Side-chain swaps in a nanobody against a bacterial prolyl isomerase

The target is a bacterial peptidyl-prolyl cis-trans isomerase, an enzyme that interconverts the cis and trans forms of peptide bonds preceding proline. The site consists largely of loops, together with parts of strands and helices.

Target sequence: MPKVIGFNYTLTNSNNEVLDTSSEHGPLLFLEGVGQIIPGLEEKVIGMAVGEKAKIDVAAADAYGNKNDELIIKVQKSQFPADAQLNIGDVFQVNQDQGLPPFTIVELQGEEVTLDGNHPLAGQDLTFDIEITEVREATDEEVAHGHAHGVGGVQH

Starting nanobody (VHH) sequence: EVQLVESGGGLVQAGGSLRLFCAASGFTSGFYLTAWLRQAPGKRREWVADILPFNGTRYADSVKDRFTISRDNAKNTVSLQMNSLKPEDTAIYFCARVEYTPVPDGSGDLKPIVYWGQGTQVTVSS

Folding the sequences together gives this model.
Amino acid sequence: MPKVIGFNYTLTNSNNEVLDTSSEHGPLLFLEGVGQIIPGLEEKVIGMAVGEKAKIDVAAADAYGNKNDELIIKVQKSQFPADAQLNIGDVFQVNQDQGLPPFTIVELQGEEVTLDGNHPLAGQDLTFDIEITEVREATDEEVAHGHAHGVGGVQH
Amino acid sequence: EVQLVESGGGLVQAGGSLRLFCAASGFTSGFYLTAWLRQAPGKRREWVADILPFNGTRYADSVKDRFTISRDNAKNTVSLQMNSLKPEDTAIYFCARVEYTPVPDGSGDLKPIVYWGQGTQVTVSS
């Protein structure tokens, strides 16, 4: 019988920068065995008991993947509105958004702007500090739909 | 079935507040981000804010400190709290979900697929 597992977390990168915490978003719940969370995290969380804590390191390739060079593009500053302030970290929709992700400025060199459409965590080794808050059997609806509703499990 | 459903739009006076909701169903991947975008009459669609399941939030400068994007993991919803609304905030607001799918070559690279909601109208009267 698949389980729904809930946990609190703090996510840091290799520079010990806090990237996210459950304190702002509530505990994350997932249905085991269906890929709701990254596999490197899931395989270490399955089987843990409520109240159990772990510090889990996940290499970039097993987390949000390596950066895809096809999503890194170079454009000219003239392609932006003349009054735009262009800073590293700024996010833009490129060219009337035709199914492209948001792009982030990652480099400025003279008149050239380098944009990156990869997942913001692509290429990063990650550390999850977690504490299990819930372990329960999935409902028949959750199993039938293939995910917890409400973290997929309670939104009916 | 993959669905994004926006709600919470409406008419509000300048200085007021609204909360938008984006409910996602049929998505099971942890490789995603959720964004709010908006399109004012006669303008191009612009990015407003986004949030990742295990990452922080990002905001356009025009809404920073007035809008808050948040995630309710238990309800599988993303919301946009909009405070101190201005007539310039009048637009159709869209929820978008970007799922990053592994490239099937073993590289560990991801490629994005973007899903859109139908939009919800926000009108701020002066």
């Amino acid at each position: 019988m698949p389980k729904v597992i809930g946990f609190n977390y703090t996510l840091t990168n290799s520079n010990n920068e806090v990237l996210d915490t459950s304190s702002e978003h509530g505990p994350l719940l997932f249905l085991e065995g269906v890929g709701q969370i990254i596999p490197g995290l899931e395989e270490k969380v399955i089987g843990m008991a409520v109240g159990e804590k772990a510090k889990i390191d996940v290499a970039a390739a097993d987390a949000y993947g390596n950066k895809n060079d096809e999503l890194i593009i170079k454009v000219q500053k003239s392609q932006f509105p003349a009054d735009a302030q262009l800073n590293i970290g700024d996010v833009f929709q490129v060219n009337q958004d035709q199914g492209l992700p948001p792009f982030t400025i990652v480099e400025l060199q003279g008149e050239e702007v380098t944009l990156d459409g990869n997942h913001p965590l692509a290429g990063q080794d990650l550390t999850f500090d977690i504490e299990i808050t819930e372990v329960r059997e999935a409902t028949d609806e959750e199993v039938a739909h293939g995910h917890a509703h409400g973290v997929g499990g309670v939104q009916h | 079935e993959v669905q994004l459903v926006e709600s919470g739009g409406g008419l509000v006076q300048a200085g007021g507040s609204l909360r938008l909701f984006c409910a996602a169903s049929g998505f099971t991947s942890g490789f995603y981000l959720t964004a709010w975008l908006r399109q004012a009459p006669g303008k191009r669609r612009e990015w407003v804010a986004d949030i990742l399941p295990f990452n922080g939030t990002r905001y356009a400068d025009s809404v920073k400190d007035r809008f808050t994007i948040s995630r309710d993991n238990a309800k599988n919803t993303v919301s946009l709290q909009m405070n101190s609304l201005k007539p310039e905030d009048t637009a159709i607001y869209f929820c978008a979900r970007v799922e990053y799918t592994p490239v099937p070559d073993g590289s560990g690279d991801l490629k994005p697929i973007v899903y859109w909601g139908q939009g919800t109208q926000v009108t701020v009267s002066s």

Residues are numbered sequentially along each chain, not by an antibody scheme, and the binder's three variable loops are called CDR1, CDR2 and CDR3. All complexes here are modelled, and the outcomes drawn from them are predictions rather than measurements. Each design is made from, and compared with, the running best, initially the starting nanobody.

1. What does p.Leu110Asn do in the binder's CDR3? Result: The design is predicted to bind more weakly. Leu110 rests against target Tyr64 and Gly65, with a backbone hydrogen bond to target Asn68. Asparagine is similar in size but polar, so it probably suits that packing less well, although the variant cannot be placed reliably. The start remains the running best.

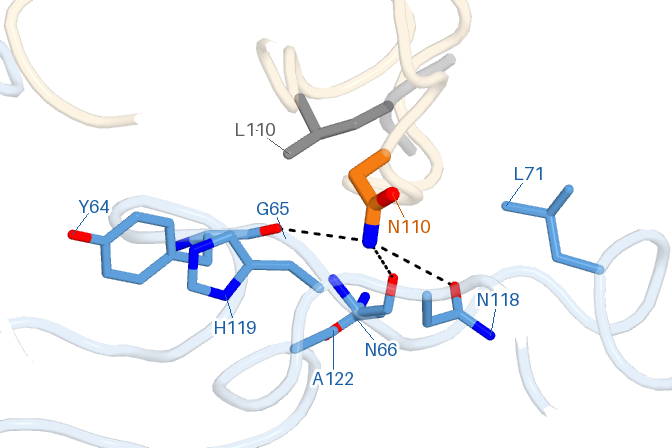
The p.Leu110Asn swap near target Tyr64, Gly65 and Asn66, with the old side chain in gray, the new one in orange and target residues in blue. These views use one predicted model apiece and draw its polar contacts as dashes; some don't hold up in repeat predictions, and the text doesn't count them.

2. How does the binder fare with p.Leu52Gln in CDR2 and p.Asp109Thr in CDR3? Result: Predicted affinity falls sharply, and neither swap is kept. Leu52 lies against target His119 and Pro120, and Asp109 against target Asn68. One swap makes a hydrophobic contact polar, while the other trades a carboxylate for a neutral, branched side chain. The new contacts are uncertain, and either swap or both could be responsible.

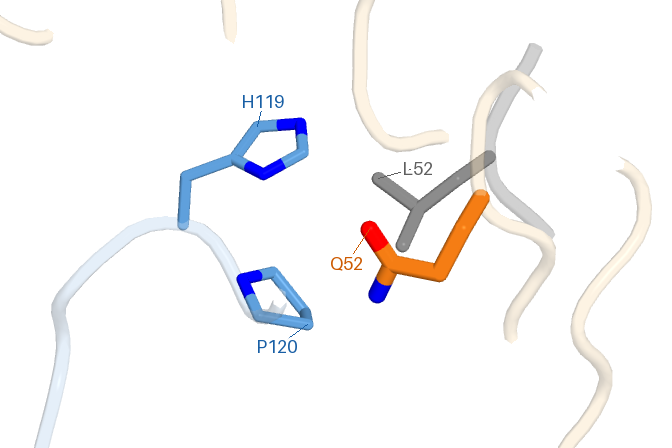
The p.Leu52Gln swap, laid onto the earlier pose, beside target His119 and Pro120.

3. What follows from p.Pro53Gly and p.Asn55Gly, both in CDR2? Result: The pair is predicted to be beneficial. Pro53 grazes target Tyr9, Asp20 and Tyr64, whereas Gly53 grazes only Asp20. Position 55 keeps its backbone hydrogen bond to Asp20, and binder Thr28 loses one to target Gln36. These contacts do not explain the gain, though glycines may let the loop settle with less strain. Both swaps enter the running best.

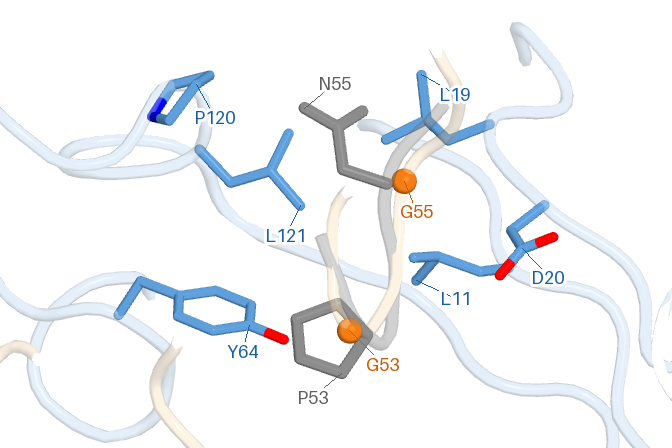
The p.Pro53Gly and p.Asn55Gly swaps near target Leu11, Leu19, Asp20 and Tyr64.

4. How does p.Pro112Asn in CDR3 affect the design? Result: It is predicted to bind far worse, so proline stays. Pro112 sits against target Leu71 and Pro101, a nonpolar patch well matched to its ring. No dependable arrangement emerges for the variant. Asparagine plausibly costs both the hydrophobic fit and the backbone restraint that proline supplies.

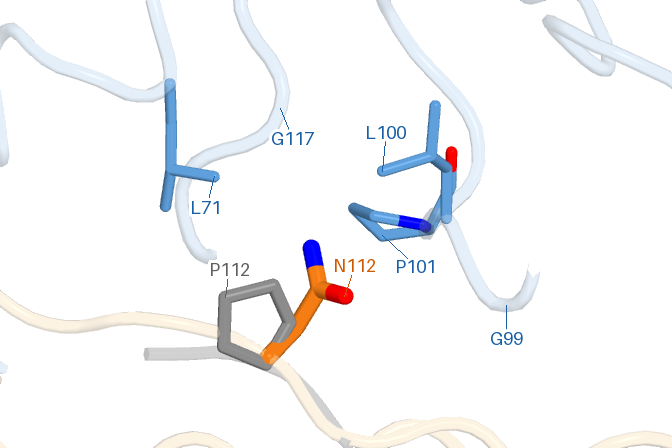
The p.Pro112Asn swap, superimposed on the earlier pose, near target Leu71, Leu100 and Pro101.

5. What happens when p.Ser29Thr in CDR1 accompanies p.Leu52Gln in CDR2? Result: Predicted affinity is about the same, and the running best stands. Thr29, like serine, only brushes target Gly35 and Gln36. The binder shifts, and Gln52 retains target His119 and Pro120 but lacks leucine's contact with Leu121. This tolerance of glutamine casts suspicion on p.Asp109Thr in design 2, although the background and companion swap both differ.

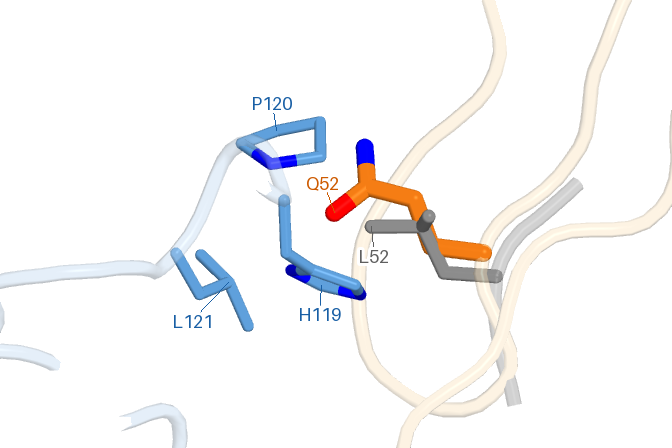
The p.Leu52Gln swap with target His119, Pro120 and Leu121.

6. What is the effect of p.Gly56Arg in CDR2? Result: The swap is predicted to be deleterious and is dropped. Gly56 forms a main-chain hydrogen bond with the backbone of Leu19, on a target strand. Such a close approach may leave little room for arginine, or need a backbone shape that favors glycine. The variant's model is too uncertain to decide.

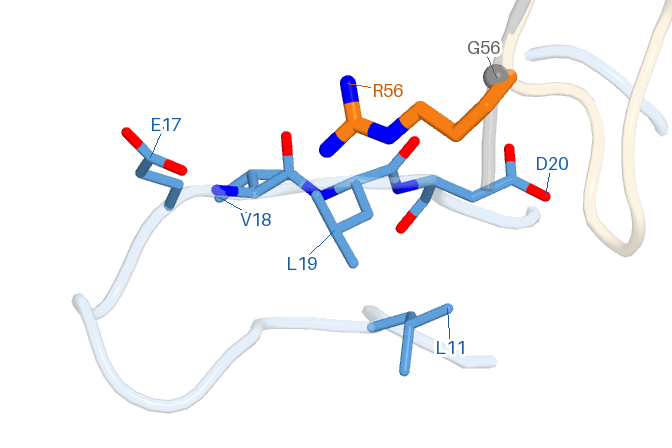
The p.Gly56Arg swap, placed on the earlier pose, near target Glu17, Val18, Leu19 and Asp20.

7. What if p.Gly55Asn restores the starting residue at this CDR2 position? Result: The swap is predicted to be neutral, and Gly55 stays. Asn55 gives up the backbone hydrogen bond to target Asp20 and finds no stable partner. As the binder shifts, its Phe31 meets target Gln79, its Leu33 and Arg58 meet target Phe103, and its Val114 leaves target Leu100. Gains may offset losses. This design differs from the start only by Gly53, which suggests that p.Pro53Gly carries much of the benefit in design 3.

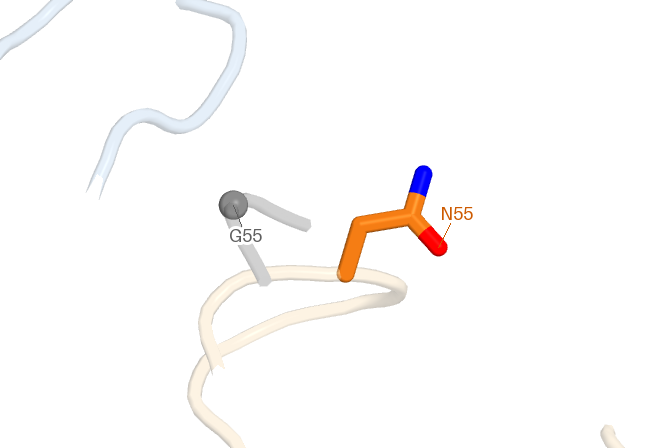
The p.Gly55Asn swap, with the old binder laid onto the new pose and no target residue near enough to draw.

8. How does p.Gly55Leu fare at the same position? Result: Predicted affinity falls, so glycine is retained. The bond to target Asp20 is again lost, and leucine makes no lasting contact. The binder moves, bringing its Phe31, Leu33 and Leu110 against target Gln79, Phe103 and Phe80, respectively. A hydrophobic side chain left without a partner may be harder to accommodate than asparagine.

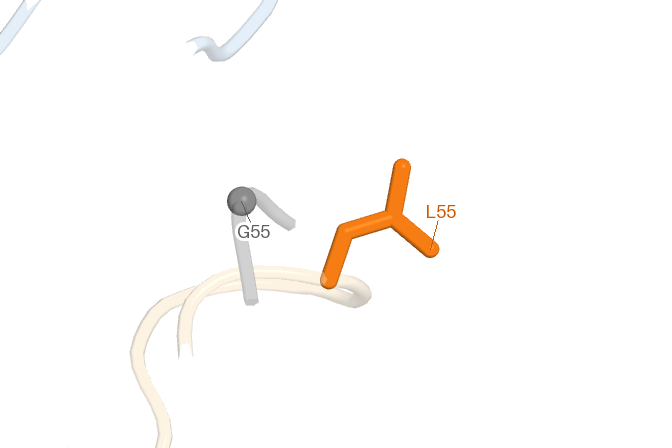
The p.Gly55Leu swap, with the old binder superimposed on the new pose and no target residue within drawing range.

9. What does p.Tyr100His do in CDR3? Result: The design is predicted to bind much more weakly and is set aside. Tyr100 lies against Asn118 and His119 in a target loop. Histidine is also aromatic, but its smaller, more polar ring may cover that surface poorly. Its own contacts cannot be assigned with confidence.

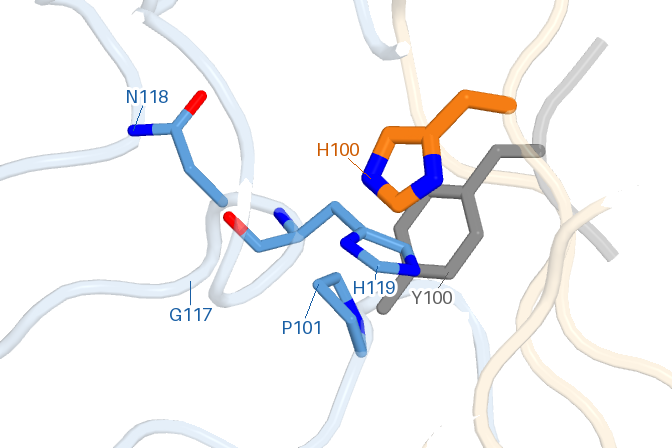
The p.Tyr100His swap beside target Pro101, Gly117, Asn118 and His119.

10. What comes of p.Tyr100Ser at that position? Result: This swap is predicted to be strongly deleterious, and Tyr100 remains. Serine keeps a hydroxyl but has no ring to lay against target Asn118 and His119, and the variant has no well-defined placement. Together with histidine, it suggests that the site needs tyrosine's reach and broad face.

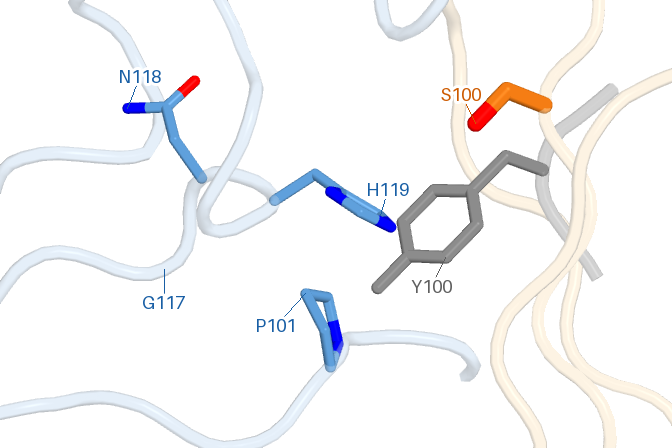
The p.Tyr100Ser swap beside target Pro101, Gly117, Asn118 and His119.

11. How does the binder respond to p.Tyr32Leu in CDR1? Result: Predicted affinity falls steeply, so tyrosine is kept. Tyr32 only skims target His119, and the leucine variant yields no trustworthy complex, so the contacts do not account for a loss this large. The aromatic ring may support the shape of the binder's own loops.

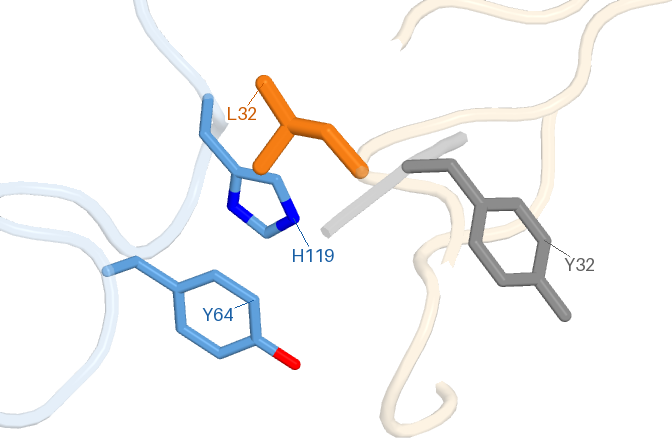
The p.Tyr32Leu swap, laid onto the earlier pose, near target Tyr64 and His119.

12. What happens with p.Phe54Met in CDR2? Result: The design is predicted to bind more tightly. Phe54 occupies a hydrophobic pocket formed by target Tyr9, Leu11, Leu28 and Phe128. With a shift of the binder, Met54 keeps Tyr9, Leu28 and Phe128, leaves Leu11, and reaches target Phe7 and Leu41. A flexible nonpolar chain may follow this pocket's contours better than a rigid ring. Met54 joins the running best.

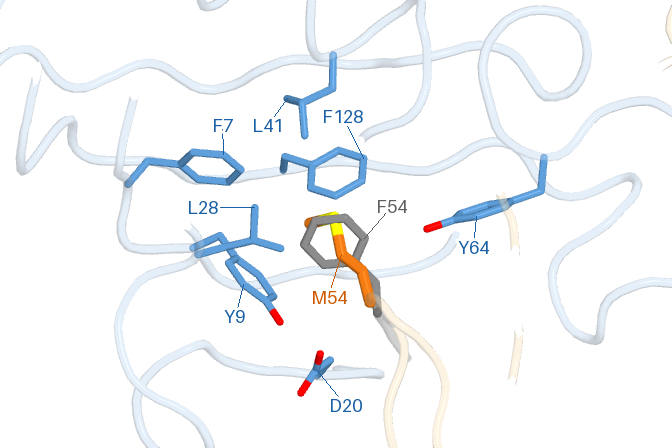
The p.Phe54Met swap among target Phe7, Tyr9, Leu28, Leu41 and Phe128.

13. What is the joint effect of p.Gly30Asp in CDR1 and p.Arg58Gly in CDR2? Result: The design is predicted to bind much worse, and both swaps are discarded. Gly30 lightly touches target Gly35 and Gln36, while Arg58 hydrogen-bonds to target Thr104. Aspartate may crowd the target loop, and glycine removes arginine's long hydrogen-bonding side chain. The new geometry is unresolved, and the two effects cannot be separated.

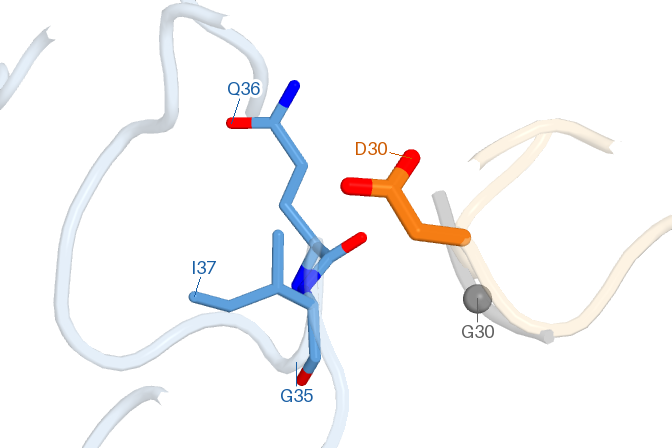
The p.Gly30Asp swap, placed on the earlier pose, beside target Gly35, Gln36 and Ile37.

14. What if p.Gly53Pro returns proline to CDR2? Result: The swap is predicted to be deleterious, so Gly53 stays. Both residues make only glancing contact with target Tyr9 and Leu28, and binder Trp47 even gains packing against target Pro102. The contacts therefore offer no explanation. Proline may restrict the loop beside pocket residue 54, an inference consistent with design 3.

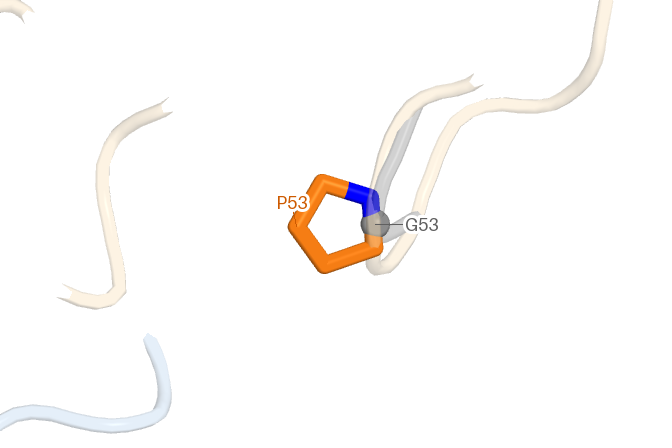
The p.Gly53Pro swap, with no target residue close enough to be shown.

15. How does p.Gly55Asn fare now that its CDR2 neighbor is Met54? Result: Predicted affinity falls, and the running best is unchanged. The binder adopts a different pose, in which Asn55 lacks the backbone bond to target Asp20 and merely brushes target Lys74. The same swap is predicted to be neutral beside Phe54, so the value of glycine here appears to depend on the neighboring side chain.

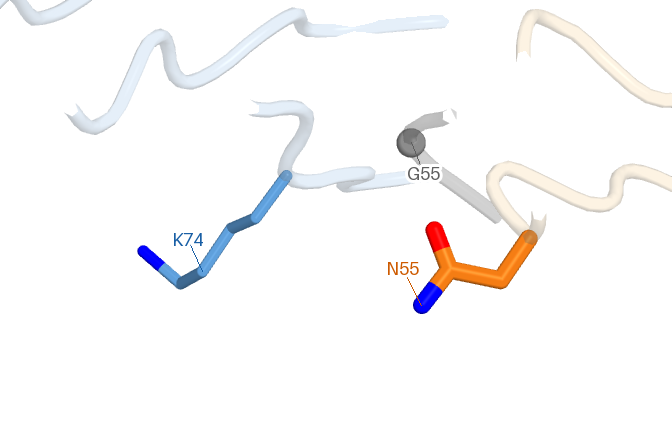
The p.Gly55Asn swap near target Lys74, with the old binder laid onto the new pose.

16. What does p.Phe31Ile do in CDR1? Result: Predicted affinity rises. Phe31 contacts target Ile38 and Pro39, whereas Ile31 nestles against target Ile38, Tyr64 and His119. Binder Phe27 gains packing with target His147, binder Tyr32 a backbone hydrogen bond to His119, and binder Tyr100 a hydrogen bond to the backbone of target Gly117. Binder Met54 and Leu110 lose target Phe7 and Tyr64, respectively. The compact, branched side chain may let the surrounding loops seat better. This design becomes the running best.

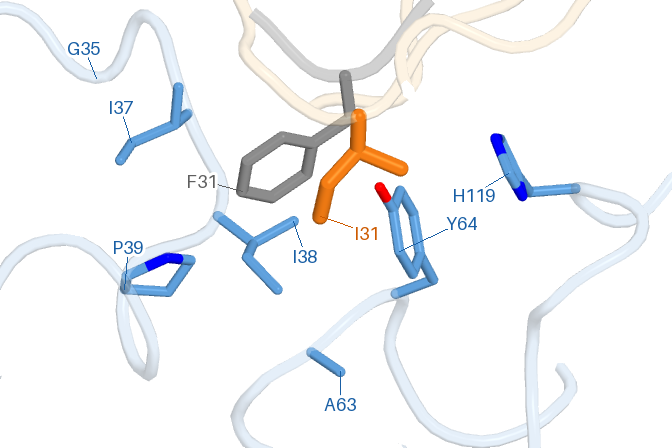
The p.Phe31Ile swap among target Ile38, Pro39, Tyr64 and His119.

17. What follows from p.Ile31Asn at the same position? Result: The design is predicted to bind more weakly, so Ile31 is kept. Asn31 holds on to target Tyr64 but loses Ile38 and His119. The contacts just gained by binder Phe27, Tyr32 and Tyr100 disappear, although Met54 regains target Phe7. Being smaller than phenylalanine is apparently not enough, and the position seems to need a nonpolar surface too.

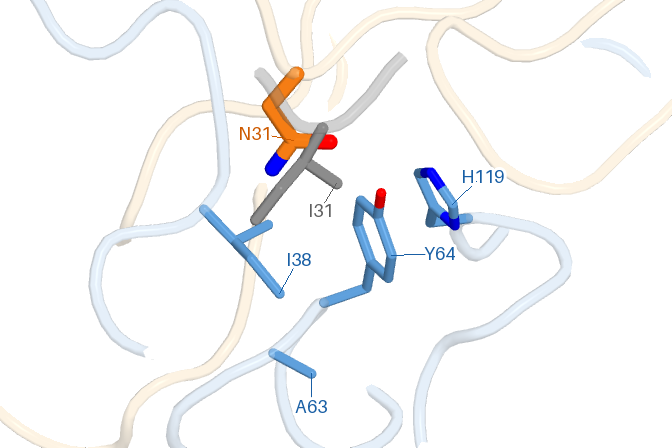
The p.Ile31Asn swap among target Ile38, Ala63, Tyr64 and His119.

The best overall is design 16, which carries p.Phe31Ile, p.Pro53Gly, p.Phe54Met and p.Asn55Gly. It is predicted to bind far more tightly than the start, with a confidently modelled interface.

Its sequence: EVQLVESGGGLVQAGGSLRLFCAASGFTSGIYLTAWLRQAPGKRREWVADILGMGGTRYADSVKDRFTISRDNAKNTVSLQMNSLKPEDTAIYFCARVEYTPVPDGSGDLKPIVYWGQGTQVTVSS

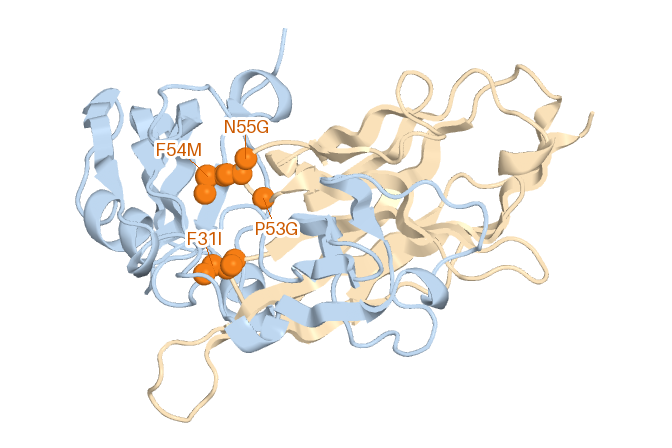
The whole final complex, with the target in pale blue, the binder in pale orange and the side chains that differ from the start as orange spheres.

Against this target, the predictions favor nonpolar side chains of the right shape. Binder position 54 prefers flexible methionine to phenylalanine in the pocket of target Tyr9, Leu28, Leu41 and Phe128. Position 31 prefers compact isoleucine against target Ile38, Tyr64 and His119. In CDR3, the models favor Tyr100 across target Asn118 and His119, Pro112 against target Leu71 and Pro101, and leucine at 110. In CDR2, they favor glycines at 53, 55 and 56, which probably let the backbone approach target Leu19 and Asp20.

The predictions argue against asparagine at binder positions 31, 110 or 112, smaller replacements for Tyr32 or Tyr100, proline at 53, and bulky residues at 55 or 56. Binder Gly30, Arg58 and Asp109 are prudent to keep, though the evidence comes only from paired swaps, while position 52 tolerates glutamine in one setting without any predicted gain.